# A nanobody against a Brachyspira thermonuclease family protein

The target, a thermonuclease family protein from Brachyspira, poses a problem of mixed chemistry. At the site considered here, helices display aromatic rings and leucines among glutamates and asparagines, and an adjoining loop carries aspartates beside a valine and a proline. Covering nonpolar surface is generally favorable, but any polar group stripped of its water in the process needs a new partner.

The target sequence is: MDGDTISYNNNLYRFIGIDAPELEQVYGKEARDYVSNLIKNSDKVSMLVSSYDIFDRILCHVLIDDVPLAYYMIEEKLAKETVLKYGDNGFSEIASNIVYLSKFQGRRKFTDPARYRRENR

The starting nanobody, a VHH of 125 residues, is: DVQLVESGGGSVQAGGSLRLSCAASGKDVLILYMGWFRQAPGKEREGVAAGLTLSNGRYYADSVKGRFTVSLDNAENTVYLQMNSLKPEDTALYYCAAAVRLSLRPLEQEYYDYWGQGTQVTVSS

Computed backbone of the complex, before any changes:
Amino acid sequence: MDGDTISYNNNLYRFIGIDAPELEQVYGKEARDYVSNLIKNSDKVSMLVSSYDIFDRILCHVLIDDVPLAYYMIEEKLAKETVLKYGDNGFSEIASNIVYLSKFQGRRKFTDPARYRRENR
Amino acid sequence: DVQLVESGGGSVQAGGSLRLSCAASGKDVLILYMGWFRQAPGKEREGVAAGLTLSNGRYYADSVKGRFTVSLDNAENTVYLQMNSLKPEDTALYYCAAAVRLSLRPLEQEYYDYWGQGTQVTVSS
């Protein structure tokens, strides 16, 4: 589990609209721990499922007490938005809000995770 | 800075209704919650109701559920509190508040960054 994925009942879930730092990347463990704390300290966790990616991960929004987890991650500067590159995955309101929140947050705390992955193969 | 201006307070008999409003003005800041808090004489200030600006999320204290409705006009940065079936124990100074951070506890006052001066609501028996 890292800041943009979770594992449950032998399924891998990938949070859409955001990209969090890899576990070994600066802030990677902080992003993971923040996700875990949100889930642990909430009353209700639910999912809005979109599809599967090429790695057979379930693409979803996780809702923490009916608020998308992505909003928390962007607001805390623990994830980069990916909506502008990859689209809204069928959830246009949530995607628009991810982009909107991203505009107010300034620089993220970490190197772009996609770049990090390429440079640390 | 955000300035919050409440209006709509007043006196009413038990069973009556009042509608509070609060407009936010000031510098460009993304407001994520707008909410209502109240303080009765000799008591600590408590959360009453709040709304999330980015969704239909609405939150209520147990003591007001089913009687009070919070609503938001995001275009005007305005929050409203419709108070129905008012009781003498609803008598308090009502504050509007705004938060620029997300919180798992949107009715807890430490998460709110901006506060109005309050408007008095008095409910007589």

Residues are numbered sequentially along each chain, with no antibody numbering scheme. All structures and outcomes here are computed, and none has been confirmed by experiment. Each trial makes one or more swaps in the template, meaning the best design so far, and is judged against it.

Trial 1. The L104I variant, altered in the CDR3 loop, is predicted to be a far worse binder than the template. The binder's Leu104 rests against target Leu38, Asn41 and Tyr72, whereas the isoleucine variant has no reliable modelled pose. The two side chains are isomers, so shape is a likelier cause than size or hydrophobicity. The starting design remains the template.

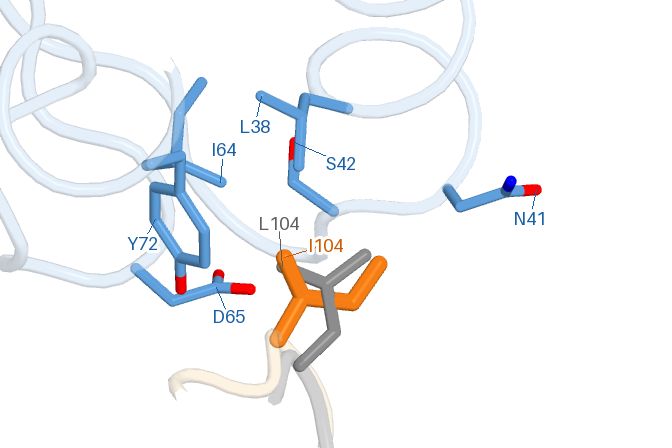
The L104I swap is shown near target Leu38, Asn41 and Tyr72, with the old side chain gray, the new one orange and target residues blue. In every panel, a dashed line is a polar contact in that particular model; the text goes by what most predictions agree on, which may be fewer bonds.

Trial 2. Predicted binding by the L30I/L32K/S103T variant surpasses that of the template. In CDR1, Ile30 keeps the leucine's contacts with target Tyr100 and Phe104 and adds target Leu101. Binder Leu32 only grazes target Glu75 and Leu101, but Lys32 forms a salt bridge with the first and lies against the second, which suits a hydrocarbon stem with a charged tip. In CDR3, Thr103 turns a faint contact with target Tyr72 into a backbone hydrogen bond. Binder Leu102 also gains a backbone hydrogen bond to target Glu75, while binder Leu104 loses its packing against target Tyr72. No swap can be credited alone, and all three enter the template.

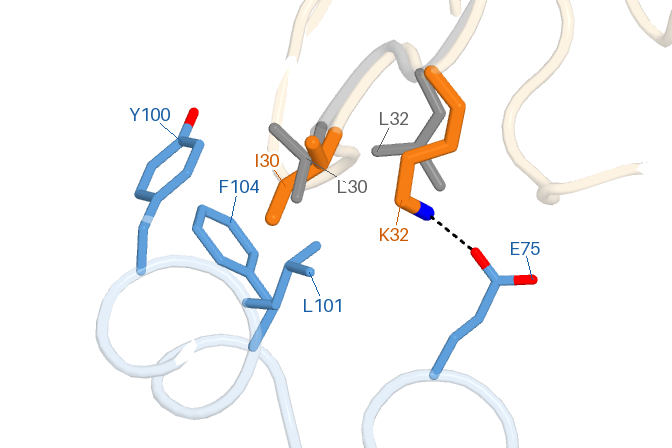
The L30I and L32K swaps are shown with target Glu75, Tyr100, Leu101 and Phe104.

Trial 3. With L102V, computed affinity is greatly diminished relative to the template. Binder Leu102 sits against target Tyr71, Tyr72 and Glu75, and with valine the complex cannot be placed with confidence. A shorter side chain that branches next to the backbone may be unable to cover the two rings. Leucine stays.

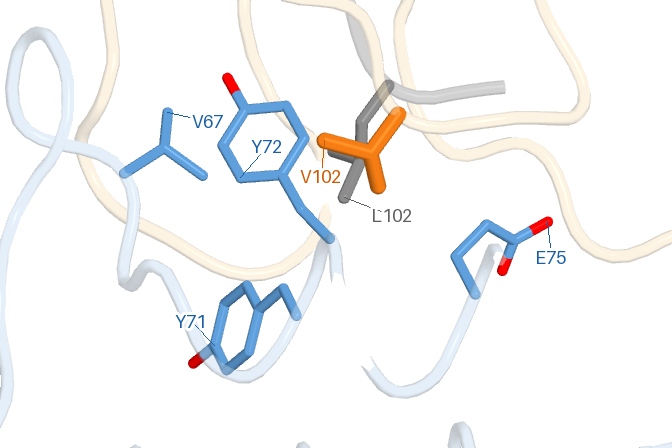
The L102V swap is shown with target Val67, Tyr71, Tyr72 and Glu75.

Trial 4. The variant assessed here is L54T/S55K/L102R, and its predicted binding is much weaker than the template's. In CDR2, Leu54 contacts target Tyr71, Asn97, Tyr100 and Leu101 and makes a backbone hydrogen bond to Asn97, while binder Ser55 just brushes target Glu93. No dependable pose emerges for the variant, which is set aside. Replacing two well-packed leucines with polar residues is a plausible cause, though the swaps cannot be separated.

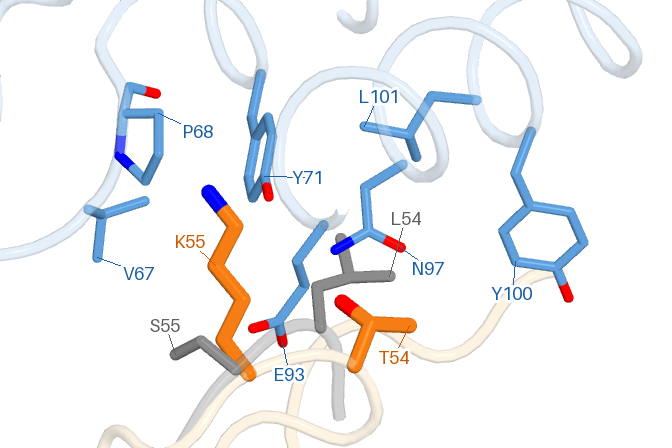
The L54T and S55K swaps are laid onto the template's pose, near target Tyr71, Glu93, Asn97, Tyr100 and Leu101.

Trial 5. The modelled grip of the L54V/R101F/L102P variant on the target loosens sharply. The same two binder leucines are replaced, along with Arg101, which here makes only glancing contact with target Glu75, and the binding geometry becomes uncertain. Valine has less reach than leucine, and proline restricts the backbone and removes its amide hydrogen, so either could contribute. The template is unchanged.

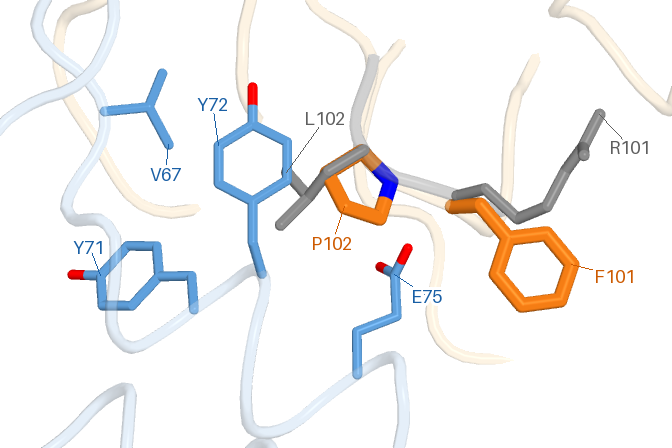
The L102P and R101F swaps are laid onto the template's pose, beside target Val67, Tyr71, Tyr72 and Glu75.

Trial 6. The Y111K variant is predicted to be a better binder than the template. Neither tyrosine nor lysine at this CDR3 position touches the target consistently, so direct contacts do not explain the gain. Lys111 is carried forward.

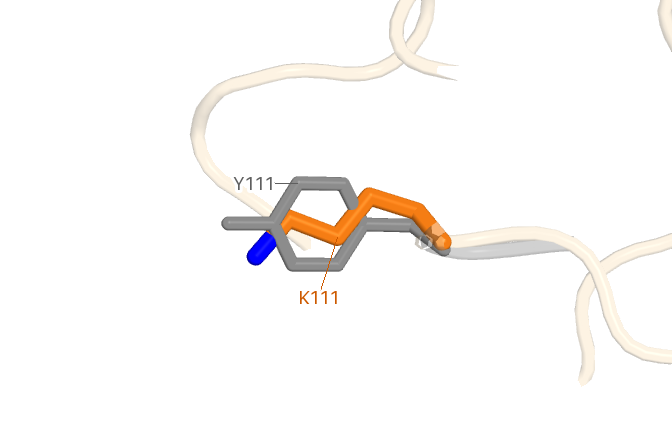
The Y111K swap is shown with no target residue close enough to be drawn.

Trial 7. Predicted binding by the R101N variant trails that of the template. In the current template, binder Arg101 forms salt bridges with target Glu75 and Glu76, whereas asparagine scarcely reaches Glu75. A short, neutral side chain probably complements this acidic patch less well, and arginine is kept.

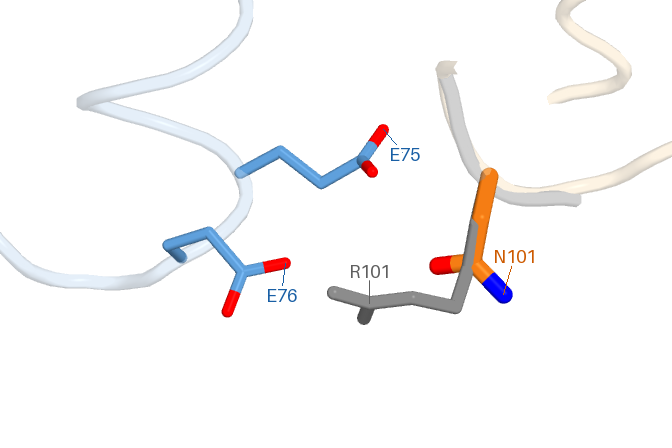
The R101N swap is shown with target Glu75 and Glu76.

Trial 8. With I30L/K32A/T103S, computed affinity falls far below the template's. In the template, Ile30 covers target Tyr100, Leu101 and Phe104, Lys32 pairs with target Glu75, and Thr103 makes a backbone hydrogen bond to target Tyr72. The variant finds no trustworthy pose and is dropped. Two swaps merely restore starting residues, so suspicion falls on Ala32, which has neither charge nor reach, although its effect is not isolated.

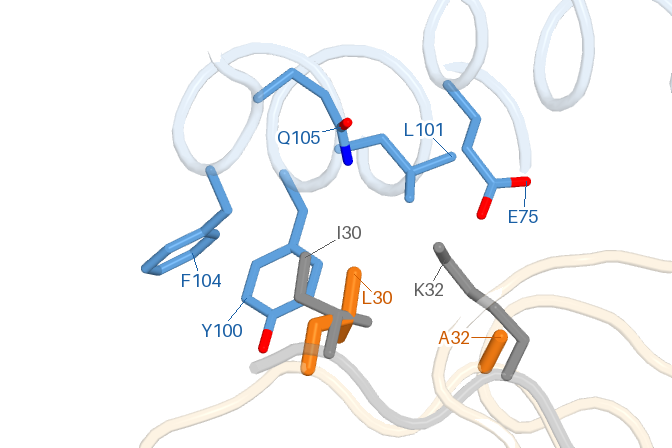
The I30L and K32A swaps are shown with target Glu75, Tyr100, Leu101 and Phe104.

Trial 9. The variant assessed here is R101W, and its predicted binding is weaker than the template's. Tryptophan lies against target Glu75 and Arg107 but gives up the salt bridges to target Glu75 and Glu76. Packing by a large ring apparently does not repay the loss of positive charge, and Arg101 stays in the binder.

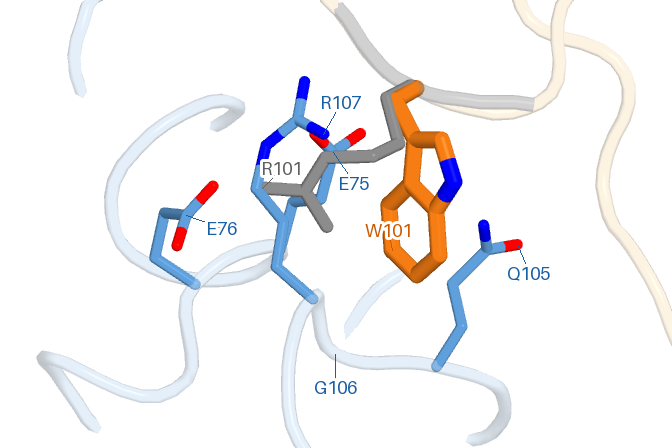
The R101W swap is shown with target Glu75, Glu76 and Arg107.

Trial 10. The modelled grip of the L102N variant loosens greatly. The leucine's seat on target Tyr71, Tyr72 and Glu75 gives way to a poorly defined complex. Asparagine branches at the same point as leucine but is polar, which suggests that the tyrosines need a nonpolar partner. The swap is not kept.

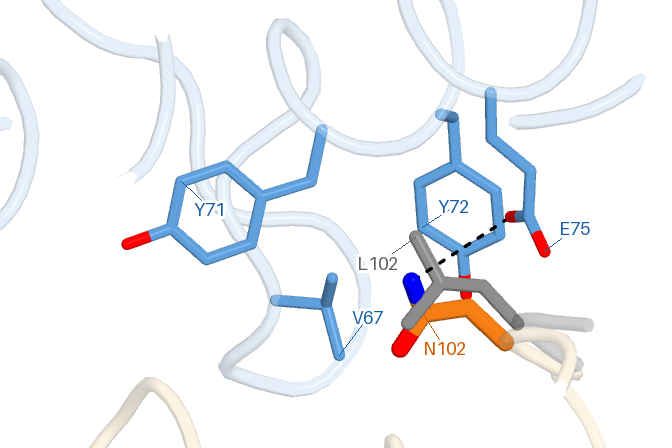
The L102N swap is shown with target Val67, Tyr71, Tyr72 and Glu75.

Trial 11. The T103S/L104R/R105N variant is expected to be a far worse binder than the template. Binder Ser103 loses the backbone hydrogen bond to target Tyr72, and Asn105 loses the bond that Arg105 makes to the backbone of target Asn41. Binder Arg104 now bonds to that backbone and contacts target Asn41 and Ile64, but leaves target Leu38. Binder Leu54 adds a backbone hydrogen bond to target Tyr71. The new contacts seem insufficient to offset the losses, and the template stands.

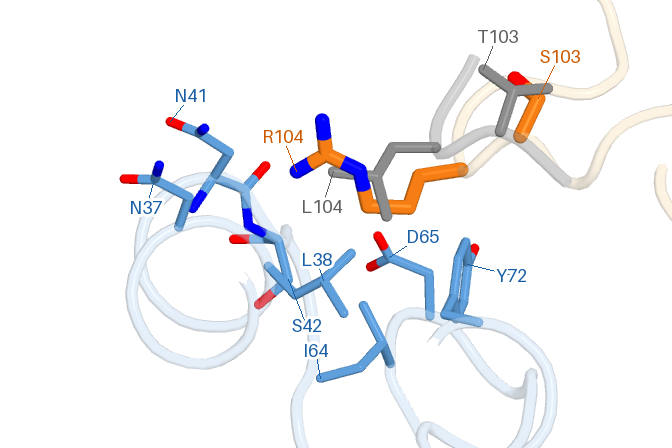
The L104R and T103S swaps are shown with target Leu38, Asn41, Ile64 and Tyr72.

Trial 12. Predicted binding by the L102K variant lags far behind that of the template. Although target Glu75 borders this position, the lysine variant settles into no convincing pose. The leucine's nonpolar fit against target Tyr71 and Tyr72 probably matters more than a possible charge pair, and leucine is retained.

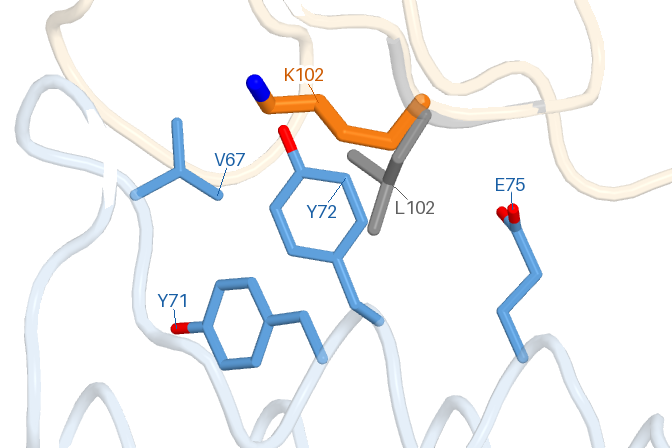
The L102K swap is laid onto the template's pose, beside target Val67, Tyr71, Tyr72 and Glu75.

Trial 13. With L52A, computed affinity improves over the template. Leu52 in CDR2 presses on target Val67, which alanine hardly touches, but hydrogen bonds appear elsewhere. Binder Leu54 makes a backbone bond to target Tyr71, and binder Ser55 and Tyr59 bond to the backbones of target Asp66 and Asp65, respectively. Removing bulk may let CDR2 settle more closely against the target. Ala52 joins the template.

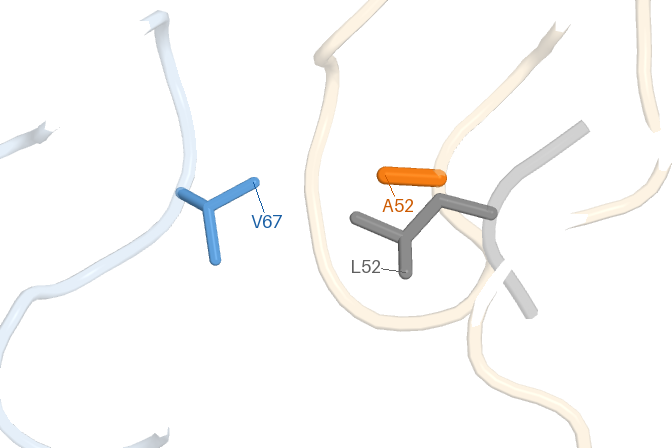
The L52A swap is shown with target Val67.

Trial 14. The variant assessed here is S55G, and its predicted binding is much weaker than the template's. Glycine loses the serine's hydrogen bond to the backbone of target Asp66 and only skims Asp66 and Tyr71. Neighboring binder Leu54 also loses its backbone bonds to target Tyr71 and Asn97, suggesting that serine helps hold the loop in place. Serine stays.

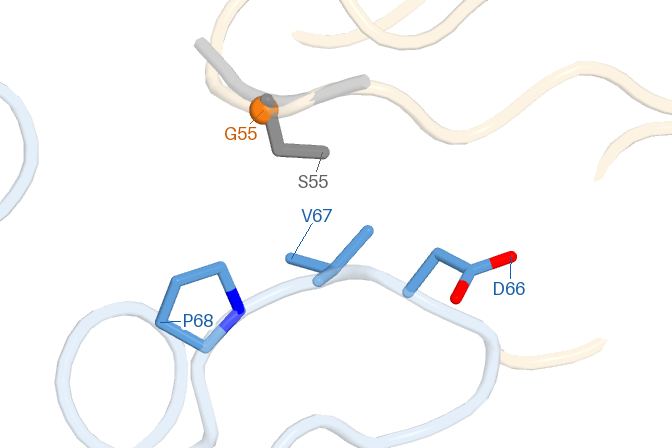
The S55G swap is shown with target Asp66, Val67 and Pro68.

Trial 15. The modelled grip of the S55R variant loosens markedly. Arginine lies against target Asp66 and Pro68 and forms a salt bridge with Asp66, in place of the serine's bond to that residue's backbone. A small, well-placed hydrogen-bonding group appears to be worth more here than a bulky ion pair. The swap is discarded.

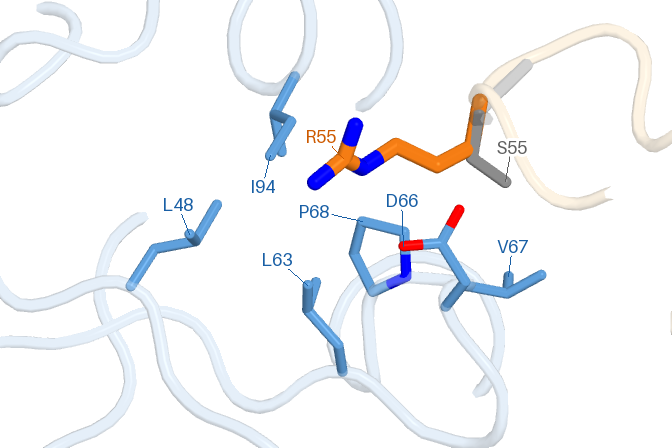
The S55R swap is shown with target Asp66, Val67 and Pro68.

Trial 16. The S55L/N56V/L104I variant is predicted to be a far worse binder than the template. Binder Leu55 trades the bond to target Asp66 for packing against target Val67 and Tyr71, and Val56 loses the asparagine's faint contact with Asp66. Binder Ile104 keeps target Asn41 but exchanges Leu38 for Asp65. Binder Leu54 shifts its packing from target Tyr71 to Tyr100 and loses its bond to Tyr71, while binder Tyr59 loses its bond to target Asp65. Disrupted CDR2 hydrogen bonding may share the blame with L104I, which is costly alone in trial 1. None of the swaps is kept.

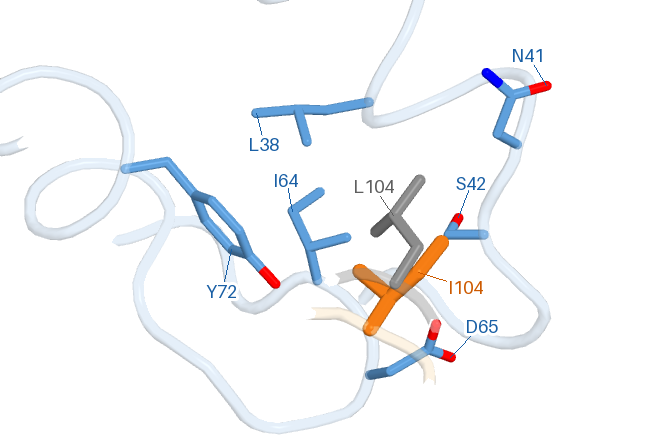
The L104I swap is shown with target Leu38, Asn41, Ile64 and Asp65.

Trial 17. Predicted binding by the R101K variant resembles that of the template. Binder Arg101 now has a salt bridge to target Glu76 only, and lysine makes just marginal contact with target Glu75 and Glu76. Since lysine is tolerated where asparagine and tryptophan are not, positive charge near the glutamates may matter more than a particular salt bridge. The template keeps arginine.

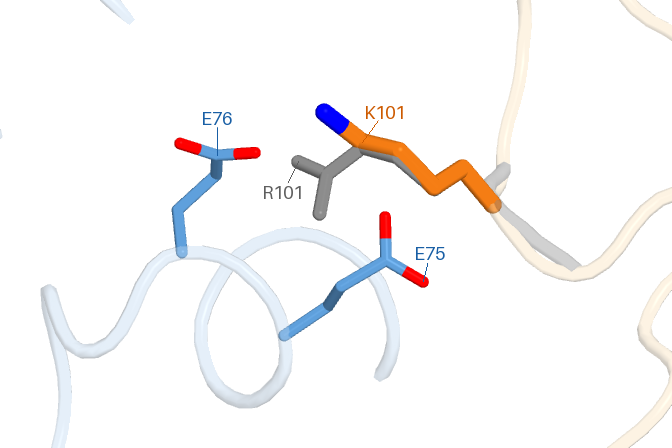
The R101K swap is shown with target Glu75 and Glu76.

Trial 18. With R101K/L102S/L104T, computed affinity is greatly reduced relative to the template. Binder Lys101 rests on target Glu75 without the bridge to Glu76. Binder Ser102 keeps contact with target Tyr72 and the backbone bond to Glu75, and adds another hydrogen bond to Glu75, but no longer covers Tyr71. Binder Thr104 merely brushes target Leu38, Asn41 and their surroundings. Because R101K alone is about neutral, lost leucine packing is the likelier cause. The template is unchanged.

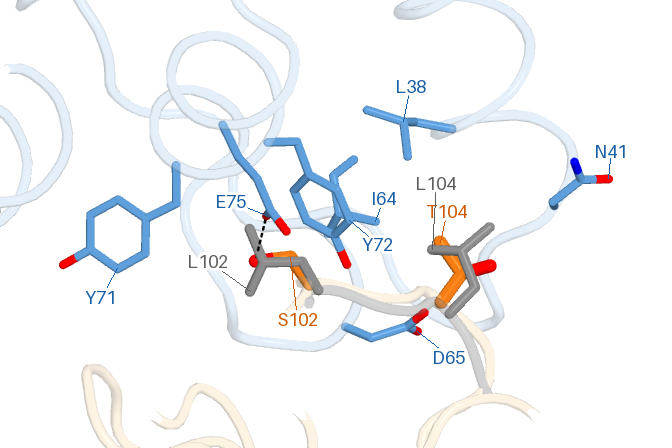
The L104T and L102S swaps are shown with target Leu38, Asn41, Tyr71, Tyr72 and Glu75.

The best design is the template established in trial 13, which carries L30I/L32K/L52A/S103T/Y111K. It is predicted to bind far better than the starting nanobody, and its interface is modelled with confidence.

Its sequence is: DVQLVESGGGSVQAGGSLRLSCAASGKDVIIKYMGWFRQAPGKEREGVAAGATLSNGRYYADSVKGRFTVSLDNAENTVYLQMNSLKPEDTALYYCAAAVRLTLRPLEQEKYDYWGQGTQVTVSS

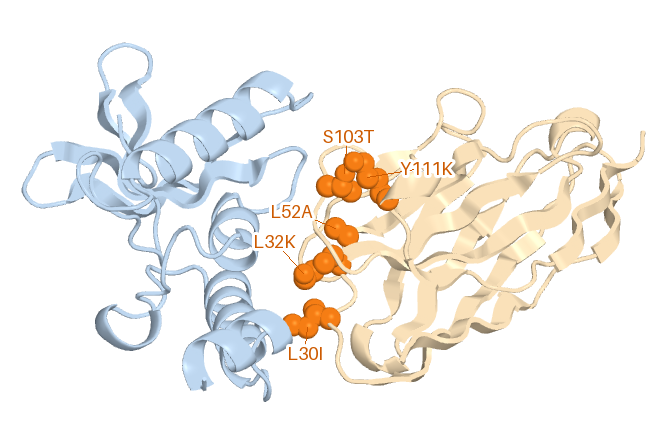
The whole final complex is shown with the target pale blue, the binder pale orange and the side chains that differ from the start as orange spheres.

Against this target, the predictions favor closely fitted nonpolar side chains bordered by positive charge and backbone hydrogen bonds. In CDR3 they favor leucine at 102, against target Tyr71 and Tyr72, and leucine at 104, against target Leu38 and Asn41. Binder Leu54 covers target Tyr71, Asn97 and Leu101, and binder Ile30 covers target Tyr100, Leu101 and Phe104, although neither position is tested alone. Target Glu75 and Glu76 are met by binder Lys32, adopted as part of a group, and by arginine or lysine at binder position 101.

In CDR2 the predictions favor small residues, with alanine at 52 and serine at 55. In that setting, binder Ser55 and Tyr59 bond to the target backbone at Asp66 and Asp65. Binder Thr103 and Arg105 add hydrogen bonds to target Tyr72 and Asn41, and binder Lys111 is favored without any steady contact.

The swaps to avoid in the binder, on these predictions, are shorter, polar or charged residues at 102, isoleucine at 104, glycine or bulky residues at 55, and loss of the positive charge at 101. A new salt bridge or packing contact should always be weighed against the interactions it displaces.